# A two-helix minibinder on a bacterial GAF domain-containing protein

The surface covered here is a mostly greasy patch where helices, strands and loops of the target meet, with charged and polar residues scattered through it. The target is a bacterial GAF domain-containing protein, and the binder is a 65-residue minibinder that lays two helices and its loop ends across the patch. All structures and binding effects described are computed estimates, not yet tested by experiment.

Target sequence: MSEIDMSQSSQFLKSPKNSPLVPDLSPLEHLMDQDVTPRQLCSVLAKMFQVQQTEVALLRLDHGLLQFIYPDELRTAGSIPISSSSIAAHTAISKKSEIFNNFARVKHASIFETVKLGVSEGIDTSEPLPIQKLMSAPVVDENHRVLGVIQISRKGSDSSFAGADFSREDLHELELAAGILAGSTVMRES

Starting design: QYFDFKSEEEAEAYLKSLLKQYRKLKNKKNRSEEEEKELRYLALLIAFFWAAQGYDPNNGKYFGQ

Computed backbone of the complex, before any changes:
Amino acid sequence: MSEIDMSQSSQFLKSPKNSPLVPDLSPLEHLMDQDVTPRQLCSVLAKMFQVQQTEVALLRLDHGLLQFIYPDELRTAGSIPISSSSIAAHTAISKKSEIFNNFARVKHASIFETVKLGVSEGIDTSEPLPIQKLMSAPVVDENHRVLGVIQISRKGSDSSFAGADFSREDLHELELAAGILAGSTVMRES
Amino acid sequence: QYFDFKSEEEAEAYLKSLLKQYRKLKNKKNRSEEEEKELRYLALLIAFFWAAQGYDPNNGKYFGQ
Repeated sequence: MSEIDMSQSSQFLKSPKNSPLVPDLSPLEHLMDQDVTPRQLCSVLAKMFQVQQTEVALLRLDHGLLQFIYPDELRTAGSIPISSSSIAAHTAISKKSEIFNNFARVKHASIFETVKLGVSEGIDTSEPLPIQKLMSAPVVDENHRVLGVIQISRKGSDSSFAGADFSREDLHELELAAGILAGSTVMRES
Repeated sequence: QYFDFKSEEEAEAYLKSLLKQYRKLKNKKNRSEEEEKELRYLALLIAFFWAAQGYDPNNGKYFGQ
């Protein structure tokens, strides 16, 4: 009697946890028990958000400068001051996550049209594809200090070729992932 | 090296210069191993340029919005 009632209540309260609206963070959590690299963390993130590995960026904040620690190729790209006008700097200062599903509308099209055929010109894969959609979230430790910024993007010649819009549920999943990342040695090593 | 542009025009000029460098290497018939690394670096930098740059804190808008 009570066991049946508890089971039914528990099932109602626990709605299908593997539904599309409930993220599975266990692959990322399992990495936190290990000595991991930024590439390993970001490969898991790419799978979680169904994006390419090149559509994930992880930046570490050190002495007021954001530096890419993933993709590995960008480790030498230089630093982004948190006083700058960049999205990553704004994320770090505000401590707020944001979605941009129309990120590259006017400015990217103008630049590509000036130098070559625009992003809407057929499939010219010789050009780097611009980011069309972006999520940016702060990585914040238990003392509310920003350790870095995690960004997930979708690239395409225009918005319609960049896959689905990011949803509020996607952003919530990124916020939860950022909380897990904050515990990693990757984010805490100076 | 810092990515701290004073204006949208300066940031656009930098992006256009990156695209020119990328196209020059991409159109080369025989790239060295170092040139292949540079091409991949440029492709990634160009793709993430707007994500790392382009927010104007003075009016609360991002580049290209």

In the starting model, the binder's N-terminal loop (Gln1 to Asp4) ran along the target's Leu65, Ala77 to Ser79 and Pro81. Its first helix crossed the target's Ile111 and reached Glu127. Its second helix, from Arg40 to Trp50, covered the target's Leu74, Phe68, Phe103 and Ile131.

## 1. Y41H, L45F and A51M

All three substitutions fell on the binder's second helix. Tyr41 lay against the target's Leu74 and Ala77, and Leu45 against Leu74. Ala51 only grazed several residues, among them the target's Ala88, Phe103 and Leu134. Together the changes were predicted to be severely damaging, and the starting design stayed the best. The model gave no reliable pose, so the new contacts cannot be read. One possible reason is that the long Met51 was too bulky for a spot that had held alanine.

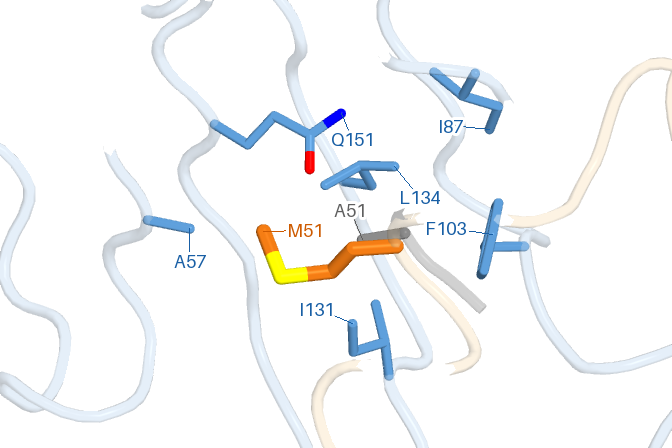
Close-up of A51M, with the old side chain in gray, the new one in orange and the target's Ala57, Ile87, Phe103, Ile131, Leu134 and Gln151 in blue. In every panel, a dashed line is a polar contact in that particular model; only those that persist from model to model count as bonds in the text.

## 2. Y62F, G64L and Q65H

These substitutions sat in the binder's C-terminal loop. Tyr62 rested on the target's Ile87 and Phe100 and hydrogen-bonded to Glu98. Gly64 made slight contact with Arg105 to Lys107, and Gln65 touched nothing consistently. The set was predicted to be tolerated, with essentially no change, and was not carried forward. Phe62 lost the bond to the target's Glu98 but gained contact with His90, while His65 formed backbone hydrogen bonds with Val106 and Lys107. Leu64 found no lasting partner. These gains and losses may simply have offset each other.

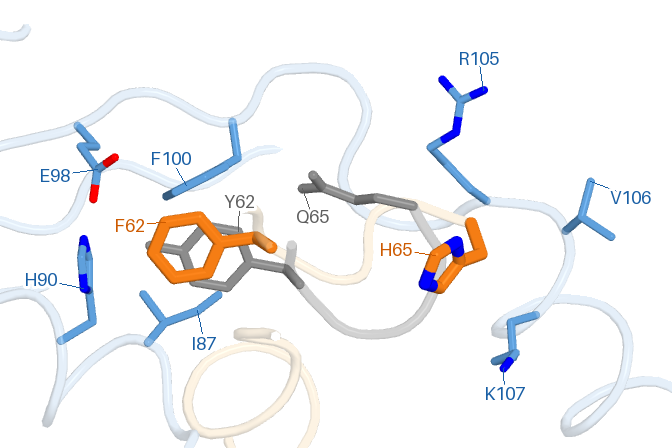
Close-up of Y62F and Q65H with the target's Ile87, His90, Glu98, Phe100, Arg105, Val106 and Lys107.

## 3. Q1S, Q53F and G64F

Gln1 covered the target's Gly78 and shared a backbone hydrogen bond with Ser79. Gln53, at the end of the second helix, brushed Ser85 and Ser86, and Gly64 brushed Arg105 to Lys107. Predicted affinity was about level with the best design so far, which was kept. Ser1 held the backbone bond but lost Gly78. Phe53 still made only light contact, now with the target's Ser85, Ser86 and Ile87, and Phe64 had no steady contact. The large new aromatic rings apparently found little to rest on.

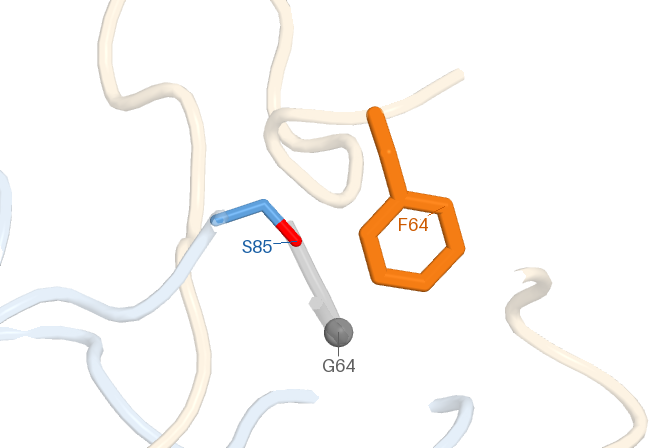
Close-up of G64F with the target's Ser85, the old binder laid onto the new pose.

## 4. R23K, L45I and A47K

Arg23, on the first helix, formed a salt bridge with the target's Glu127. On the second helix, Leu45 lay against Leu74, and Ala47 lightly touched Leu129, Ile131 and Lys155. The combination was computed to be strongly unfavorable, so the best design so far was unchanged. No trustworthy pose emerged. Lys47 would have placed a positive charge near the target's Lys155, a plausible source of repulsion, though the other two changes may share the blame.

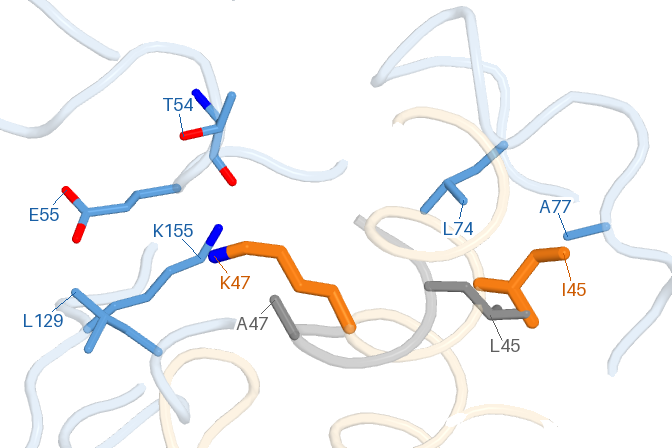
Close-up of A47K and L45I, the variant laid onto the earlier design's pose, with the target's Thr54, Glu55, Leu74, Ala77, Leu129 and Lys155.

## 5. L15I, Q53E and Y55F

Leu15 sat on the target's Ile111. Gln53 skimmed Ser85 and Ser86, and Tyr55 rested on His90 while sharing a backbone hydrogen bond with Ser85. The changes were expected neither to help nor to hurt appreciably, and they were set aside. Ile15 touched Ile111 more lightly, and Glu53 behaved much like Gln53. Phe55 kept both of Tyr55's contacts, which suggests that the tyrosine hydroxyl mattered little there. Nearby, the binder's Phe48 gained the target's Ile80 but lost Ala57, Pro71 and Ile131.

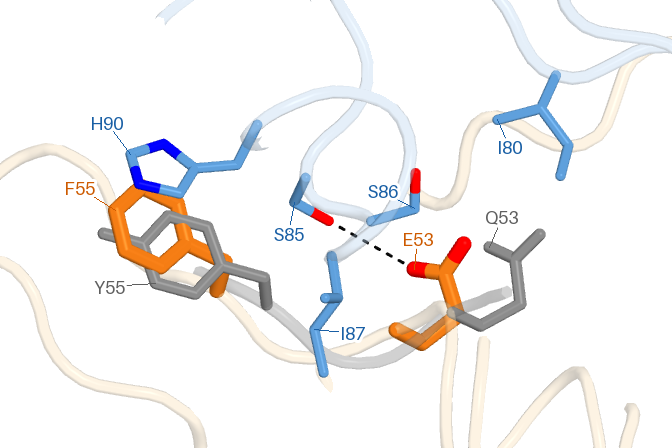
Close-up of Y55F and Q53E with the target's Ile80, Ser85, Ser86, Ile87 and His90.

## 6. F48N, Q53F and G64F

Phe48, in the second helix, spread over the target's Thr54, Glu55, Ala57, Phe68, Pro71 and Ile131. Gln53 and Gly64 made only the slight contacts already described. This set was predicted to improve binding by a large margin. It became the best design so far, and all three substitutions were carried forward.

Asn48 touched the target's Leu74, Ile131 and Lys155 only lightly, while Phe53 now settled on Phe68 and Ile80. Phe64 still had no steady contact. Because Q53F and G64F had been neutral alongside Q1S, the gain points to F48N, perhaps acting together with Phe53. The smaller Asn48 may have left room for that ring to reach Phe68.

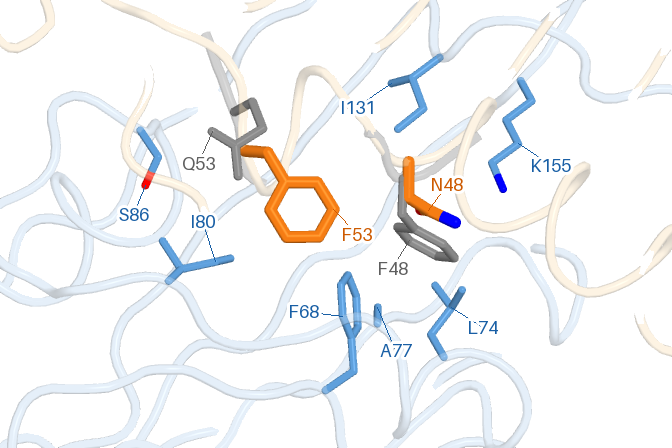
Close-up of F48N and Q53F with the target's Phe68, Leu74, Ala77, Ile80, Ser86, Ile131 and Lys155.

## 7. Y22K, Y41L and L44P

Tyr22, on the first helix, rested on the target's Pro128. Tyr41 covered Leu74 and Ala77, and Leu44 nestled among Thr54, Glu73 and Leu74. Predicted affinity decreased drastically, and design 6 remained the best. The model lost any dependable pose. Proline disrupts helices, so Pro44 in the middle of the second helix is a likely contributor, although the trial does not isolate it.

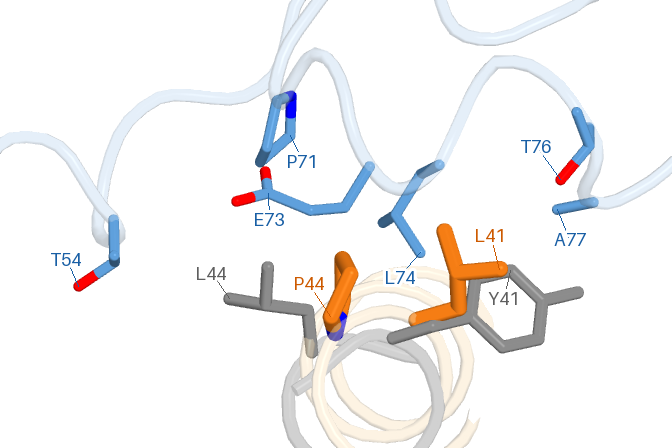
Close-up of L44P and Y41L, the variant laid onto the earlier design's pose, with the target's Thr54, Pro71, Glu73, Leu74, Thr76 and Ala77.

## 8. F3Y, K26G and R40Q

Phe3, in the N-terminal loop, lay on the target's Ala77 and Gly78 and shared a backbone hydrogen bond with Ser79. Lys26 came close to Glu127, and Arg40 formed a salt bridge with Glu73. The three substitutions were computed to be highly unfavorable, and the best design so far stood. With no reliable pose, the individual effects cannot be separated. Gln40 carries no charge, so losing the salt bridge to the target's Glu73 probably contributed.

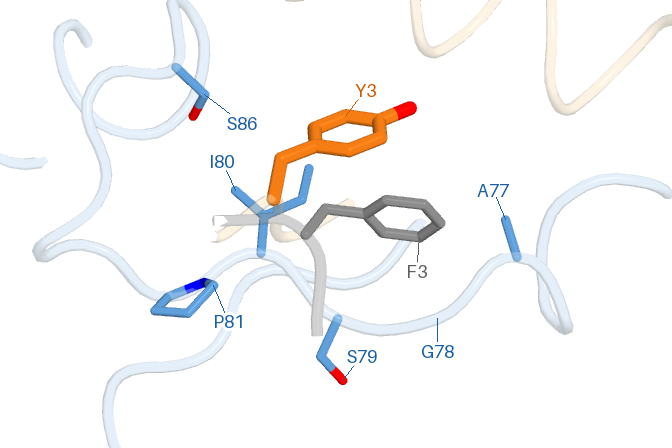
Close-up of F3Y, the variant laid onto the earlier design's pose, with the target's Ala77, Gly78, Ser79, Ile80, Pro81 and Ser86.

## 9. L19H, G54V and Y62F

Leu19, on the first helix, pressed against the target's Ile111 and Val115. Gly54 skirted Ser85 to Ile87, and Tyr62 no longer had a steady contact. The set was predicted to impair binding plainly, and nothing was carried forward. His19 left the greasy pair and hydrogen-bonded to the target's Glu127 instead. Val54 changed little, and Phe62 remained without a partner. A polar ring probably suits the Ile111 and Val115 surface less well than leucine.

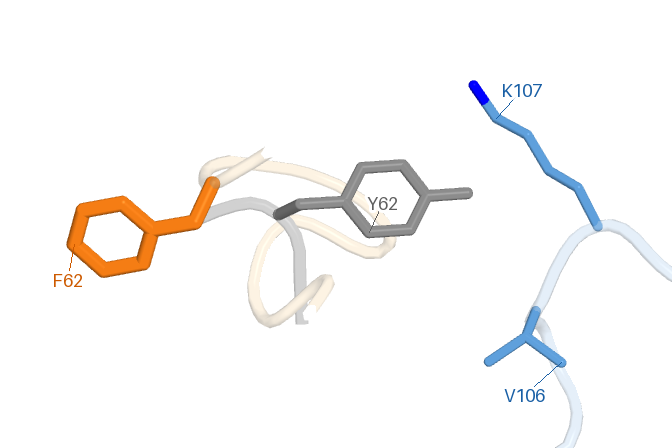
Close-up of Y62F with the target's Val106 and Lys107.

## 10. F3R, D4E and Y41F

Phe3 and Tyr41 held the contacts already described, and Asp4 touched the target's Pro81 and Ser84. The combination was expected to hurt badly, leaving the best design so far in place. The whole pose shifted. Arg3 only skimmed Ser79, Glu4 lost Pro81, and the neighboring Tyr2 lost the target's Leu65. Phe41 kept both Leu74 and Ala77. A charged arginine was probably a poor replacement for phenylalanine on the greasy surface near Ala77.

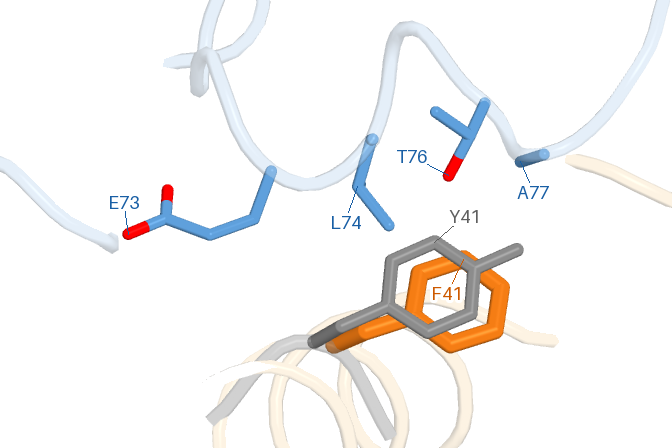
Close-up of Y41F with the target's Glu73, Leu74, Thr76 and Ala77.

## 11. Y2P, W50A and F63L

Tyr2 covered the target's Leu65, Ser79 and Pro81. Trp50, late in the second helix, lay across Phe103 and His108, while Phe63 had no steady contact. Binding was predicted to be clearly weaker, so the best design so far was retained. Pro2 kept only Pro81, and Ala50 kept Phe103 but lost His108. Leu63 brushed Ser85, and Asn48 gained Phe68 and Leu74. The smaller side chains at positions 2 and 50 probably covered too little of the target.

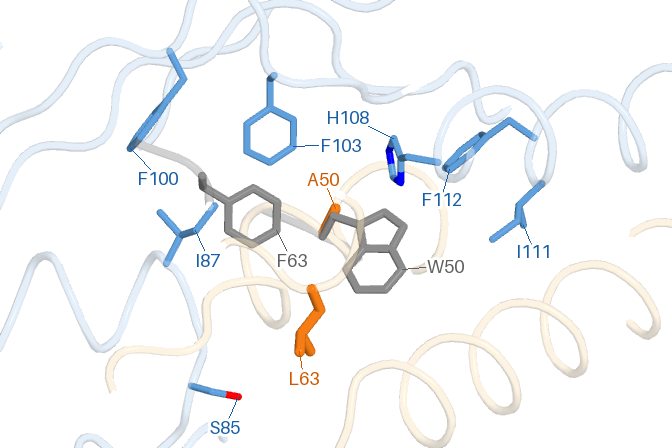
Close-up of W50A and F63L with the target's Ser85, Ile87, Phe100, Phe103, His108, Ile111 and Phe112.

## 12. L45K, F53Y and F64W

Leu45 lay on the target's Leu74, Phe53 on Phe68 and Ile80, and Phe64 on nothing steady. The changes were predicted to be profoundly damaging, and design 6 was kept. Again the model offered no pose worth interpreting. Lys45 would have set a charge against the greasy Leu74, a likely penalty, but the effect of the other two changes remains unknown.

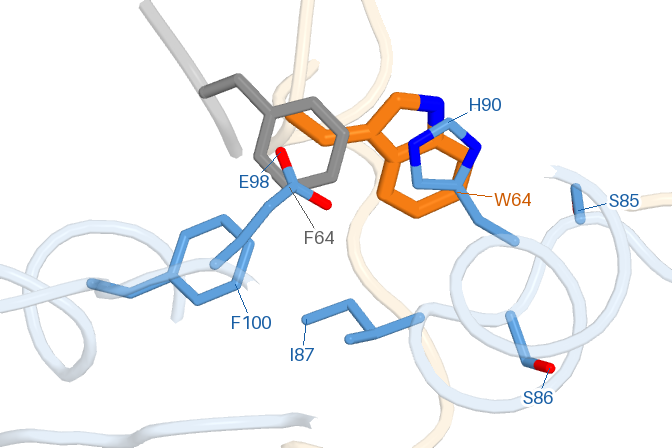
Close-up of F64W with the target's Ser85, Ser86, Ile87, His90, Glu98 and Phe100.

## 13. Y41F, W50A and F63I

Tyr41 and Trp50 held their usual places, on the target's Leu74 and Ala77 and on Phe103 and His108. Phe63 was unengaged. The set was computed to be unfavorable, by a plain margin, and was not adopted. Phe41 matched Tyr41's contacts, Ala50 again lost His108, and Ile63 only grazed Ser85. The lost bulk at position 50 is the clearest change at the interface and may explain the result, though W50A was never tried alone.

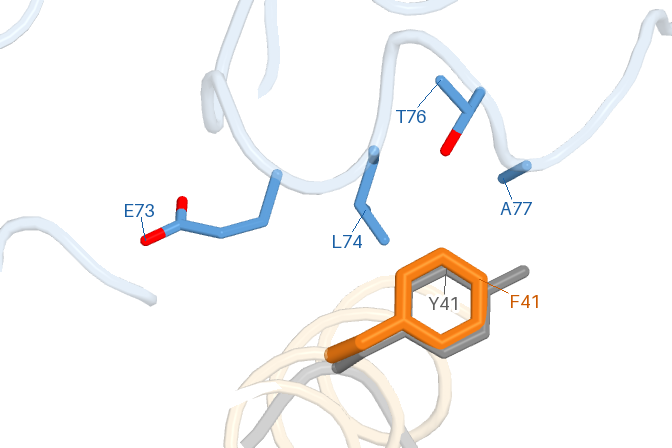
Close-up of Y41F with the target's Glu73, Leu74, Thr76 and Ala77.

## 14. K26Y, N48K and N59D

Lys26 approached the target's Glu127. Asn48 lightly touched Leu74, Ile131 and Lys155, and Asn59, in the C-terminal loop, skimmed Ser85 and His90. Predicted affinity fell steeply, and the best design so far did not change. No confident arrangement was recovered. Lys48 would have faced the target's Lys155 with a like charge, which is one plausible cause among the three substitutions.

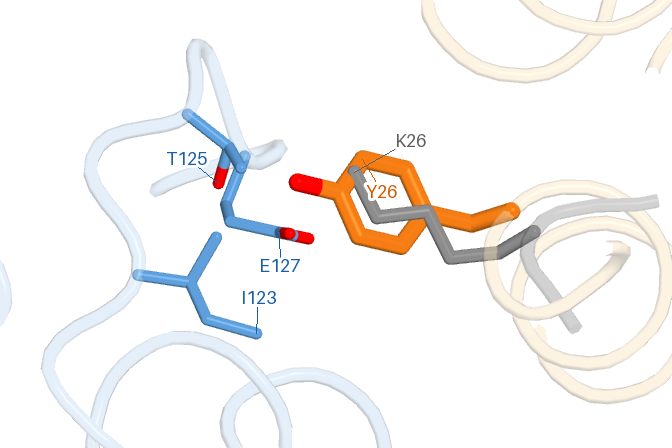
Close-up of K26Y, the variant laid onto the earlier design's pose, with the target's Ile123, Thr125 and Glu127.

## 15. A51S, D56H and Y62I

Ala51 lay against the target's Leu134, and its backbone hydrogen-bonded to Gln151. Asp56, just past the second helix, shared a backbone hydrogen bond with Ser85, and Tyr62 had no steady contact. The set was predicted to be advantageous, by a plain margin. It became the best design so far, and all three substitutions were carried forward.

Ser51 kept the earlier contacts and added Phe103 and a backbone hydrogen bond with Ala88. His56 kept its backbone bond and gained Ile87, while Ile62 remained free. Phe53 also reached Ala77. The small Ser51 probably fitted the close quarters that alanine had occupied, but the gain cannot be assigned to one change.

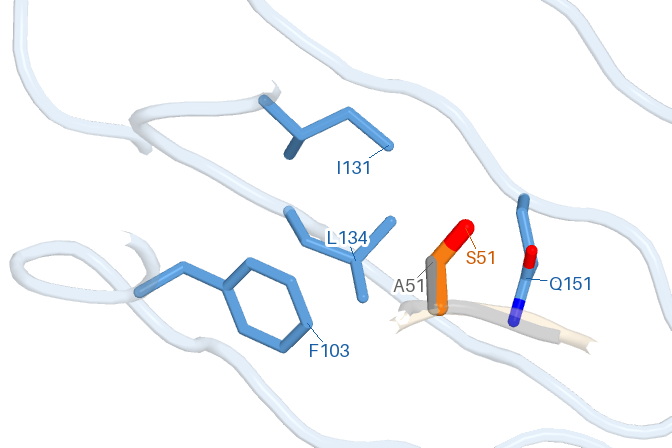
Close-up of A51S with the target's Phe103, Ile131, Leu134 and Gln151.

## 16. L19I, R23K and S51M

Leu19 brushed the target's Ile111 and Val115, Arg23 had no steady contact, and Ser51 held the contacts just described. The combination was predicted to be very damaging, so design 15 stayed the best. Yet several contacts grew: Ile19 sat firmly on Ile111 and Val115, Lys23 hydrogen-bonded to the backbone of Thr114, and Met51 reached Ala57 and Ile131. Against that, the backbone bond to Ala88 disappeared, as did contacts from Phe3, Phe53 and His56. Met51's bulk may have disturbed its surroundings, but the contacts do not fully explain so large a loss.

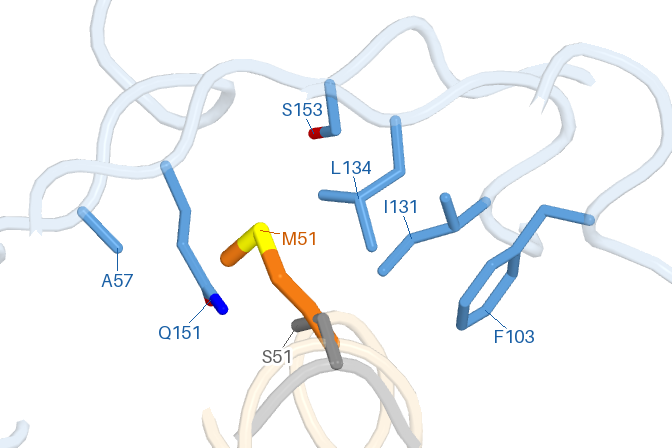
Close-up of S51M with the target's Ala57, Phe103, Ile131, Leu134, Gln151 and Ser153.

## 17. Y2H, F3T and R23P

Tyr2 covered the target's Leu65, Ser79 and Pro81. Phe3 lay on Ala77, Gly78 and Ile80 and shared its backbone bond with Ser79, while Arg23 was unengaged. The substitutions were predicted to impair binding plainly, and they were not carried forward. His2 lost all steady contact, and Thr3 only grazed its former neighbors. Pro23 still touched nothing. New contacts from Gly54 to Ile87 and from His56 to Glu98 did not compensate. Thr3 was probably too small and polar to replace the phenylalanine ring.

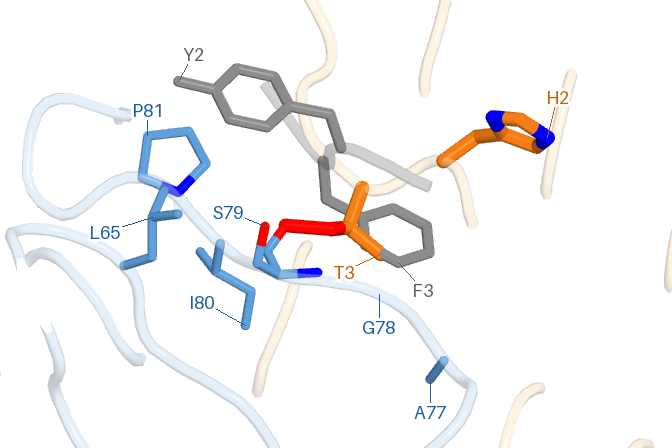
Close-up of F3T and Y2H with the target's Leu65, Ala77, Gly78, Ser79, Ile80 and Pro81.

## The overall best design

The overall best was design 15, which combined F48N, A51S, Q53F, D56H, Y62I and G64F. Its predicted binding was far stronger than that of the starting design, with a confidently modeled interface.

Final design: QYFDFKSEEEAEAYLKSLLKQYRKLKNKKNRSEEEEKELRYLALLIANFWSAFGYHPNNGKIFFQ

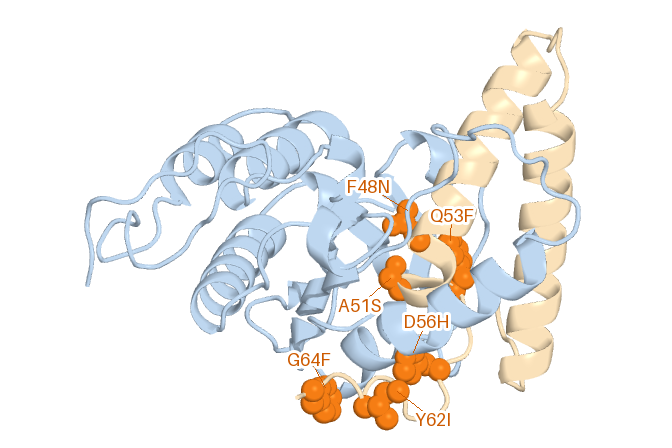
The whole final complex, with the target in pale blue, the binder in pale orange and the side chains that differ from the start as orange spheres.

## What this target wants from a binder

The predictions favor an aromatic anchor in the N-terminal loop. Tyr2 and Phe3 covered the target's Leu65 and the stretch from Ala77 to Pro81, and every set that replaced either one scored worse. Along the second helix, they favor greasy side chains at Leu44 and Leu45 against Leu74, and a broad aromatic at Trp50 beside Phe103 and His108. Tyr41 belongs to the same surface, although phenylalanine kept its contacts. Arg40 is worth keeping opposite the target's Glu73.

Position 48 appears to prefer a small polar residue, with Phe53 filling the space over Phe68 and Ile80. Position 51 appears to need a small residue: serine was part of an improvement, while both sets containing methionine fared very badly.

The predictions advise against proline within the second helix, added lysines near the target's Lys155, and charge on the greasy patches around Leu74 and Ala77. Positions 1, 15 and 55 tolerated conservative changes. Most of these lessons come from substitutions made in groups, so they are best treated as leads to test one at a time.